The target is dihydroneopterin aldolase from Azospirillaceae, an enzyme of folate biosynthesis. The sequence used may be just one domain of it.

Target sequence: MNDQNLRILIKQVAVDLPLGVPPAATPCLFSLTLETDITGPFLGDTDDLHITIDYSRIVRHILQVLPGQGPFADAATVAEAVLVYVTAFDERITGQHLWMQAGHLELERNWRRGT

The site consists mostly of strands and their adjoining loops, with both charged and nonpolar side chains. The binder is an antibody Fv, numbered sequentially along each chain rather than by an antibody convention.

Starting design: VH: QVQLVQSGAEVKKPGSSVKVSCKASGGTSNSPLTSWVRQAPGQGLEWMGWINPVRGFANYAQKFQGRVIITADESSNTAYMELNSLKSEDTAVYYCAKGPGDKDSSGLRFSLIYFDIWGQGTMVTVSS VL: DIVLTQTPLSLPVSLGDQASISCRSSQSLLHSDGNNYLHWYLQKPGQSPKLLIYKASNRASGVPDRFSGSGSGTDFTLKISRVEAEDLGVYFCSQSDDYTPPTFGAGTKLELK

Folding the sequences together gives this model.
Amino acid sequence: MNDQNLRILIKQVAVDLPLGVPPAATPCLFSLTLETDITGPFLGDTDDLHITIDYSRIVRHILQVLPGQGPFADAATVAEAVLVYVTAFDERITGQHLWMQAGHLELERNWRRGT
Amino acid sequence: QVQLVQSGAEVKKPGSSVKVSCKASGGTSNSPLTSWVRQAPGQGLEWMGWINPVRGFANYAQKFQGRVIITADESSNTAYMELNSLKSEDTAVYYCAKGPGDKDSSGLRFSLIYFDIWGQGTMVTVSS
Amino acid sequence: DIVLTQTPLSLPVSLGDQASISCRSSQSLLHSDGNNYLHWYLQKPGQSPKLLIYKASNRASGVPDRFSGSGSGTDFTLKISRVEAEDLGVYFCSQSDDYTPPTFGAGTKLELK
């Protein structure tokens, strides 16, 4: 019986960001898929806090911190800021797929560790 | 080419709601998005929002946030615009419209550029 | 929101006249890709708007070459070299910004004297 690696889905996080030149409050929507090297069942006890990824902090970063890092010149700059943050969040994250909507633009980015 | 056919004219009382349909036929659209634009008698055009049925979400102009609901039924190629709490100033022709939906070399997909396909319009009259 | 100001609001003409309609934007419409995202529509009486010019200067399919668009940044012009009866109606400029709502000018009515 083979265990699968933990995969984390963060769906449709909505936030207004200051985008463009000049910047305007722009509705944005984020969905992330995080690939990890974490395997096996999650038991949820206090000794195993390092076994799981606290992705609620990623959501709070997007909602509460990211807007203050602006203004952002374009959607690609926002996407890079999110990818950099998530990549540094936990070394057990081995890949991420970012989908975002920024105003009228749709953008996708992929990242894998060790390239 | 793609044609957009809208539902017929409606007469409504203040405080009620209206739901206008927009059916795409005659081919495939270059863009998945359907926008809604209205025009009060003798006035200019006003963008209300769009629906992306592929991604399952809508984007609304702030003026209409909380009063408009834009939905789609992908199986019938039909988009809907529902406007609630109608007022006399909502008297207008309501259009659905589509743009080309370009994708540039960086992989960005432009959801909205310009409207090259328009429905015939639906007159909604709000009177006591 | 980006405000588009059209002048004139009414343009009386005789058939065969040249016509010129101005659209001024409250902020630059020049995109980083080098295009100006300013578009022109004609709405004939009782009809839906029809795209004439996209990205400032490109004629849409089927639009006669007597229509031309020009301008960059904040100032744009639509010209009709010889007005025909089928050209009568209301002309709108419109912009398509990446991050803010698309907006329209108030319109210019092209009508016979």

All structures and outcomes here are computed, with binding changes reflecting how a structure predictor rates each variant's interface. Each variant is compared with the parent sequence, the best design up to that point.

## Variant 1: heavy-chain 55 and 57

In CDR-H2, heavy-chain Arg55 lies against target Trp99 and forms a salt bridge with target Glu106, while heavy-chain Phe57 rests on target Leu29, Trp99 and Gln101. What happens with glutamine in place of Arg55 and tyrosine in place of Phe57?

Result: The variant ranks far worse, and the model cannot place it reliably. Glutamine lacks the charge for a salt bridge, a possible cause, though the replacements are not tested separately.

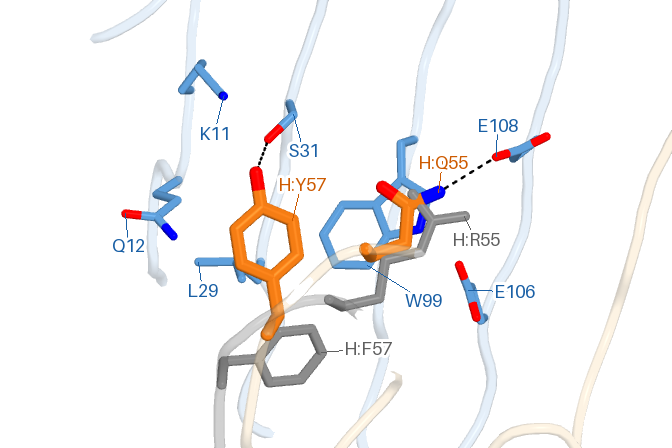
Heavy-chain Gln55 and Tyr57 near target Leu29, Trp99 and Glu106, with old side chains gray, new ones orange and target residues blue. Only one of the repeated predictions is pictured each time, with dashes for its possible hydrogen bonds; the discussion ignores those that don't recur across predictions.

## Variant 2: heavy-chain 110 and 112

In CDR-H3, heavy-chain Phe110 touches target Leu105, and heavy-chain Leu112 touches target His104. How does the design fare with methionine in place of Phe110 and asparagine in place of Leu112?

Result: The modelled interaction gets weaker. Met110 still reaches the target leucine, but Asn112 makes no lasting contact, and light-chain Gln27 leaves target Pro22. Losing nonpolar cover over the histidine may contribute.

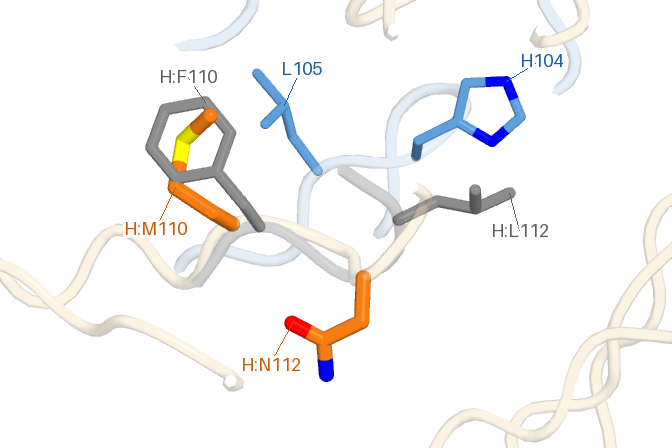
Heavy-chain Met110 and Asn112 with target His104 and Leu105.

## Variant 3: heavy-chain 55, 109, 111 and light-chain 98

Heavy-chain Arg55 pairs with target Glu106, to which heavy-chain Arg109 hydrogen-bonds backbone to backbone. Heavy-chain Ser111 and light-chain Asp98 make such backbone bonds with target His104. What follows from leucine in place of Arg109 and tyrosine in place of each of Arg55, Ser111 and Asp98?

Result: This variant is expected to be a much weaker binder, with no dependable docking position. Backbone bonds need a close approach, which bulky rings might obstruct, but no single replacement can be blamed.

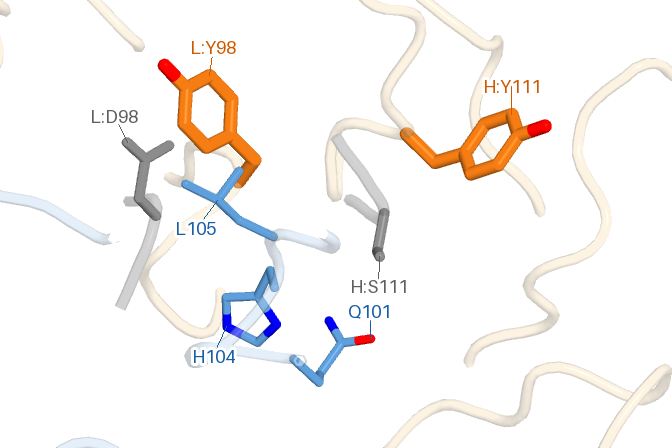
Heavy-chain Tyr111 and light-chain Tyr98, overlaid on the parent's pose, with target Gln101, His104 and Leu105.

## Variant 4: heavy-chain 110 and light-chain 97

Heavy-chain Phe110 sits against target Leu105, and light-chain Asp97 only grazes target His104. What is the effect of aspartate in place of Phe110 and glutamine in place of Asp97?

Result: The pair is predicted to strengthen binding and enters the parent sequence. Asp110 keeps the leucine contact and adds a hydrogen bond to the histidine, a natural partner for a carboxylate. Gln97 remains marginal, so the aspartate is the likelier, though unproven, contributor.

Other heavy-chain contacts rearrange. Leu33 meets target His104, Trp50 meets target Gly103, and Asn52 bonds to target Gln101. Meanwhile the Trp47 contact and Trp50 hydrogen bond with the histidine disappear, as does the Arg55 salt bridge.

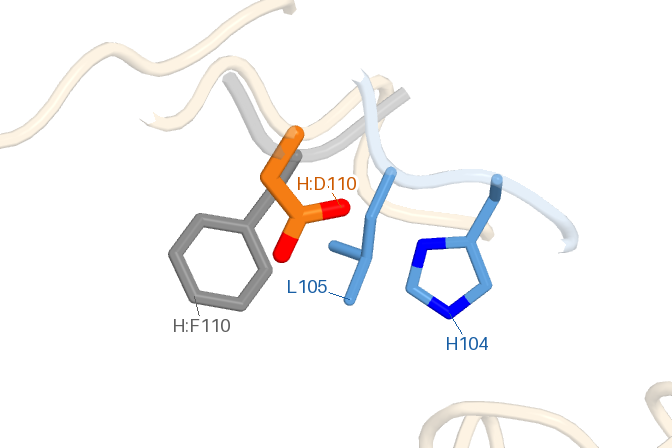
Aspartate in place of heavy-chain Phe110, with target His104 and Leu105.

## Variant 5: heavy-chain 55 and 57

Heavy-chain Arg55 now bonds through its backbone to target Gln12 and touches target Leu29 and Trp99. Heavy-chain Phe57 covers target Pro27, Cys28, Leu29 and Gln101. What does tyrosine in place of both Arg55 and Phe57 do?

Result: The variant underperforms badly in silico. Tyr55 keeps the arginine's contacts, but Tyr57 retains only target Leu29, and heavy-chain Asn59 loses target Pro27. The neighbouring rings may fit poorly together, or the arginine's charge may be missed.

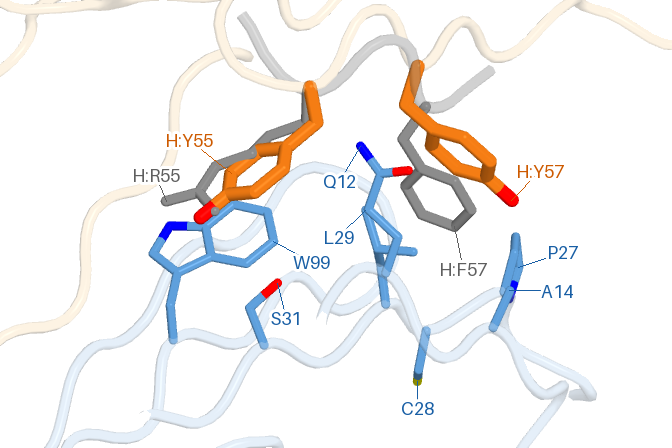
Heavy-chain Tyr55 and Tyr57 with target Gln12, Pro27, Cys28, Leu29 and Trp99.

## Variant 6: heavy-chain 55 and 106

Heavy-chain Arg55 contacts target Gln12, Leu29 and Trp99, and the backbone of heavy-chain Ser106 bonds to target Arg109. What comes of glycine in place of Arg55 and aspartate in place of Ser106?

Result: This combination is predicted to weaken binding. Asp106 preserves the backbone bond, whereas Gly55 merely brushes target Gln12. Heavy-chain Val54 comes into contact with target Trp99, but heavy-chain Ser111 loses its backbone bond with target His104. Removing the long side chain probably leaves CDR-H2 less well seated.

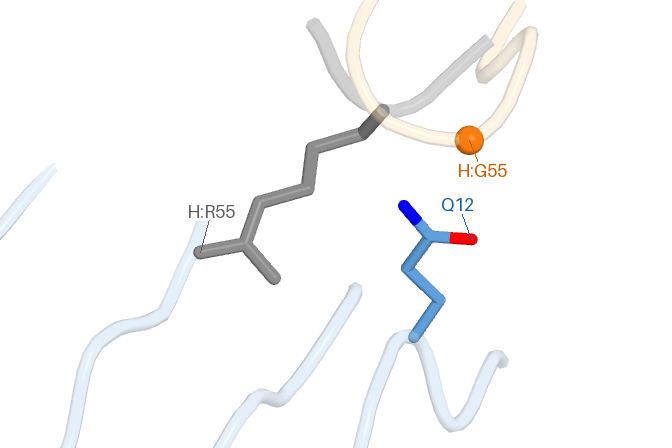
Glycine in place of heavy-chain Arg55 near target Gln12, with the parent overlaid on the variant's pose.

## Variant 7: heavy-chain 28 and 32

In CDR-H1, neither heavy-chain Thr28 nor Pro32 consistently touches the target. What changes with serine in place of Thr28 and arginine in place of Pro32?

Result: The modelled interaction gets stronger, and both replacements are carried forward. Ser28 stays out of contact, while Arg32 lies against target Glu106 and forms a salt bridge with it. Supplying that acid with a long, positively charged partner is the likely explanation.

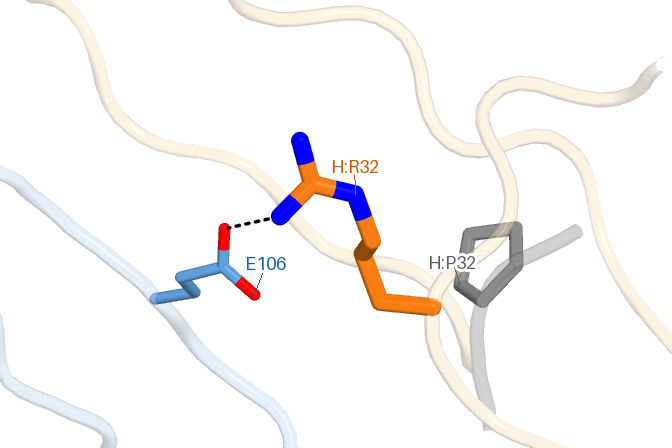
Arginine in place of heavy-chain Pro32, with target Glu106.

## Variant 8: heavy-chain 57, 102, 113 and 114

Heavy-chain Phe57 covers target Pro27, Cys28, Leu29 and Gln101, while heavy-chain Asp102, Ile113 and Tyr114 have no persistent contacts. What about tyrosine in place of both Phe57 and Asp102, proline in place of Ile113, and glutamate in place of Tyr114?

Result: The variant outperforms its parent in silico and becomes the parent sequence. Tyr57 keeps target Leu29 and Gln101, Pro113 settles against target His104, and heavy-chain Arg55 gains a salt bridge with target Glu108. Tyr102 and Glu114 stay off the interface.

Proline may also stiffen CDR-H3, but the credit cannot be divided. Tyr57 is evidently tolerated here, which casts more suspicion on the loss of Arg55 in variants 1 and 5.

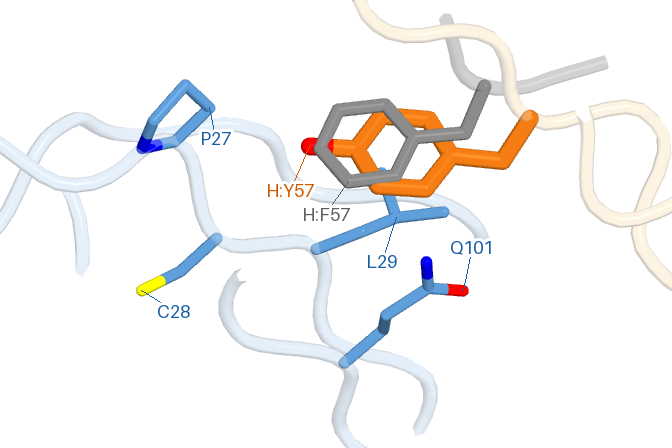
Tyrosine in place of heavy-chain Phe57, with target Pro27, Cys28, Leu29 and Gln101.

## Variant 9: heavy-chain 32 and 33

Heavy-chain Arg32 pairs with target Glu106, and heavy-chain Leu33 leans on target His104. How does the design respond to lysine in place of Arg32 and glutamine in place of Leu33?

Result: It ranks far worse and yields no trustworthy arrangement on the target. Lysine keeps the charge, so the loss may reflect arginine's reach and hydrogen-bonding geometry, leucine's nonpolar surface, or both.

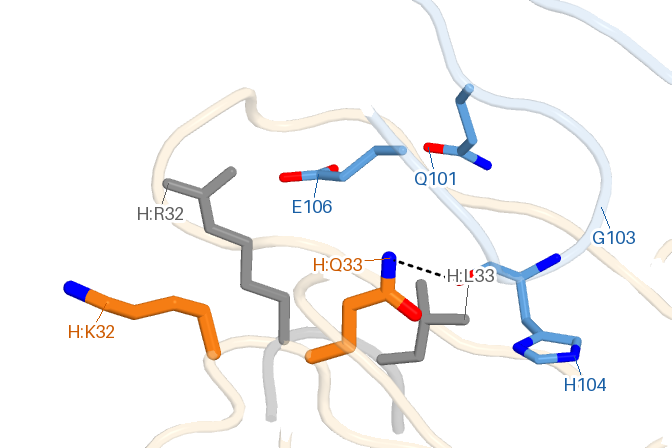
Heavy-chain Lys32 and Gln33 with target Gln101, Gly103, His104 and Glu106.

## Variant 10: light-chain 98 and 99

In CDR-L3, light-chain Asp98 touches target Leu105. Light-chain Tyr99 nestles among target Leu19, Gly20, Thr26, Asp74, Ala102 and Leu105, with hydrogen bonds to Thr26 and the Ala75 backbone. What happens with glycine in place of Asp98 and lysine in place of Tyr99?

Result: A much weaker binder is expected. The antibody shifts, Gly98 only skims the target, and Lys99 finds no stable contact. Heavy-chain Leu108 loses target Leu105, and light-chain Gln97 loses a backbone bond to target His104. A flexible, charged side chain probably suits this largely nonpolar pocket poorly.

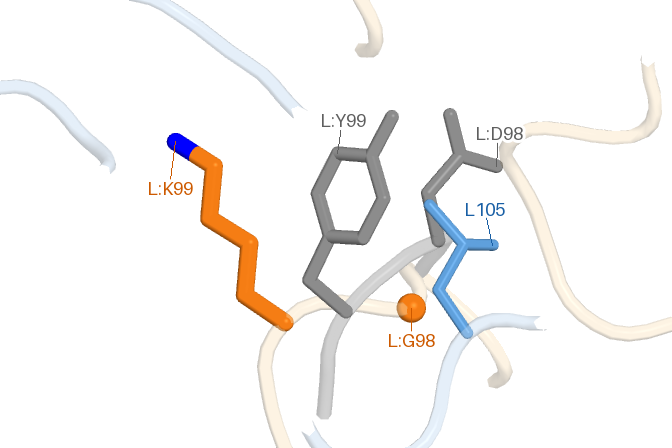
Light-chain Gly98 and Lys99 near target Leu105, with the parent overlaid on the variant's pose.

## Variant 11: heavy-chain 59, 110 and light-chain 99, 100

Heavy-chain Asp110 bonds to target His104, and light-chain Tyr99 fills its pocket. Heavy-chain Asn59 lightly touches target Pro27, Gln101 and Gly103, and light-chain Thr100 grazes target Ala24. What follows from serine in place of Asn59, methionine in place of Asp110, and isoleucine in place of both Tyr99 and Thr100?

Result: The variant falls far behind in silico, with its position left uncertain. Methionine and isoleucine cannot reproduce the side-chain hydrogen bonds of Asp110 and Tyr99, suggesting that nonpolar bulk alone may not suffice.

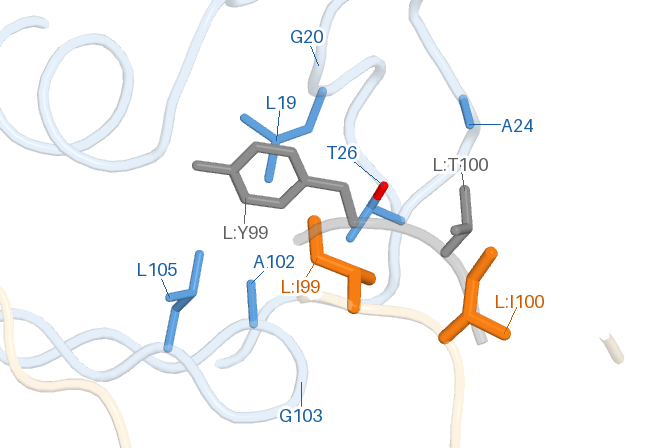
Light-chain Ile99 and Ile100 with target Leu19, Gly20, Ala24, Thr26, Ala102 and Leu105.

## Variant 12: heavy-chain 32, 59, 106 and light-chain 99

Heavy-chain Arg32 pairs with target Glu106, heavy-chain Asn59 makes glancing contacts, and heavy-chain Ser106 bonds to target Arg109. Light-chain Tyr99 occupies the pocket by target Leu19. What is the effect of serine in place of Arg32, leucine in place of Asn59, glutamate in place of Ser106, and lysine in place of Tyr99?

Result: These replacements are predicted to weaken binding greatly, and no reliable complex emerges. The salt-bridging arginine and the pocket's ring go together, and either loss could be responsible.

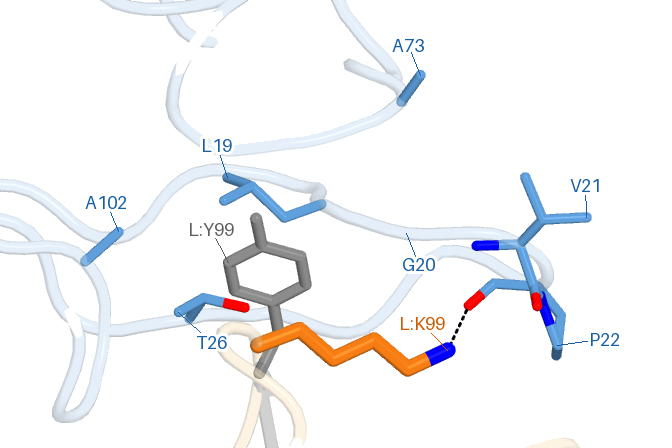
Lysine in place of light-chain Tyr99, with target Leu19, Gly20, Val21, Pro22, Thr26 and Ala102.

## Variant 13: heavy-chain 33, 109, 111 and light-chain 97

Heavy-chain Leu33 touches target His104, to which heavy-chain Ser111 and light-chain Gln97 bond through their backbones. Heavy-chain Arg109 lies along target Glu106. What comes of alanine in place of Leu33, tyrosine in place of Arg109, arginine in place of Ser111, and aspartate in place of Gln97?

Result: The ranking is far worse, and the model settles on no convincing placement. As in variant 3, a large residue at heavy-chain 111 may crowd the backbone pairing, although the other replacements could matter as much.

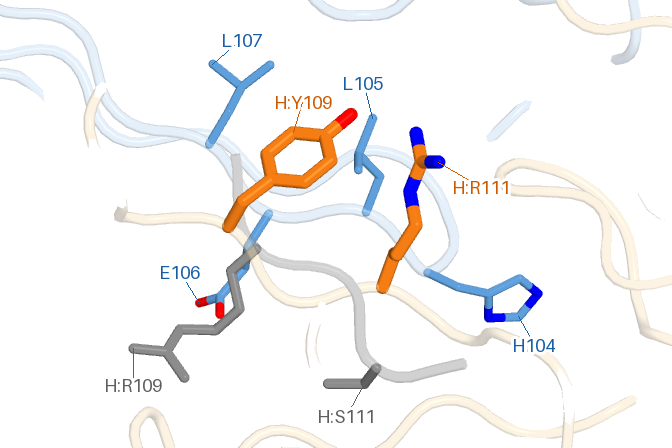
Heavy-chain Tyr109 and Arg111 with target His104, Leu105, Glu106 and Leu107.

## Variant 14: heavy-chain 55 and light-chain 99

Heavy-chain Arg55 contacts target Gln12 and Trp99 and pairs with target Glu108. Light-chain Tyr99 sits between target Leu19, Thr26 and Ala102. How does the design fare with methionine in place of Arg55 and lysine in place of Tyr99?

Result: The modelled interaction gets much weaker. Met55 keeps the glutamine and tryptophan contacts but cannot form the salt bridge, and Lys99 only brushes the pocket. Heavy-chain Leu108 again loses target Leu105, and light-chain Gln97 its bond to target His104. The repeat suggests that the tyrosine helps hold both CDR3 loops against the target.

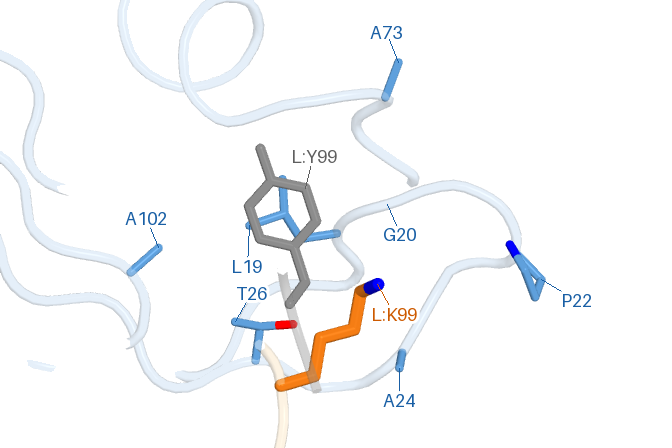
Lysine in place of light-chain Tyr99, with target Leu19, Gly20, Pro22, Ala24 and Thr26.

## Variant 15: heavy-chain 52 and 57

Heavy-chain Asn52 hydrogen-bonds to target Gln101 and Glu106, and heavy-chain Tyr57 rests on target Leu29 and Gln101. What happens with threonine in place of Asn52 and histidine in place of Tyr57?

Result: This variant is expected to bind much more weakly. Thr52 touches target Glu106 but loses the hydrogen bonds, and His57 keeps only target Leu29. Heavy-chain Asn59 gains a bond to target Gln101, apparently too little to offset the missing amide and smaller ring.

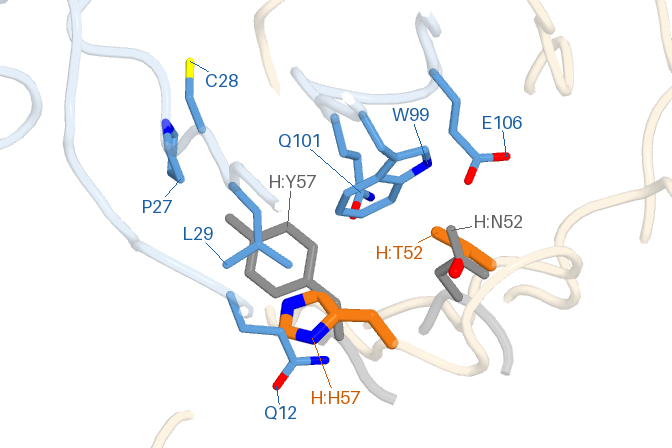
Heavy-chain Thr52 and His57 with target Leu29, Trp99, Gln101 and Glu106.

## What the target wants

The best design is variant 8, which also carries the replacements of variants 4 and 7. It ranks far better than the start, and its interface is predicted with confidence.

Final design: VH: QVQLVQSGAEVKKPGSSVKVSCKASGGSSNSRLTSWVRQAPGQGLEWMGWINPVRGYANYAQKFQGRVIITADESSNTAYMELNSLKSEDTAVYYCAKGPGYKDSSGLRDSLPEFDIWGQGTMVTVSS VL: DIVLTQTPLSLPVSLGDQASISCRSSQSLLHSDGNNYLHWYLQKPGQSPKLLIYKASNRASGVPDRFSGSGSGTDFTLKISRVEAEDLGVYFCSQSQDYTPPTFGAGTKLELK

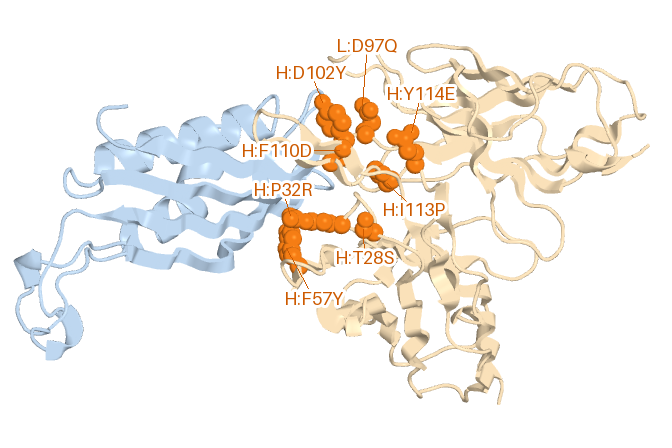
The final complex, with the target pale blue, the binder pale orange and side chains that differ from the start as orange spheres.

The predictions favor a binder that follows the target from His104 to Arg109 with CDR-H3 backbone hydrogen bonds and encloses His104. Around that histidine they favor aspartate at heavy-chain 110, a small residue at 111, and nonpolar support from heavy-chain Leu33, Trp50 and Pro113.

Target Glu106 and Glu108 appear best served by arginines at heavy-chain 32 and 55. Heavy-chain Asn52 supplies an amide for target Gln101 and Glu106, and phenylalanine or tyrosine at heavy-chain 57 covers target Leu29. Light-chain Tyr99 gives the pocket by target Leu19 both a ring and a hydroxyl.

The modelled results argue against replacing heavy-chain Arg32 or Arg55, putting lysine or isoleucine at light-chain 99, enlarging heavy-chain Ser111, or giving up heavy-chain Asn52 or Leu33. Every variant combines replacements, so each preference is an inference, and whether any of these designs really binds is unknown.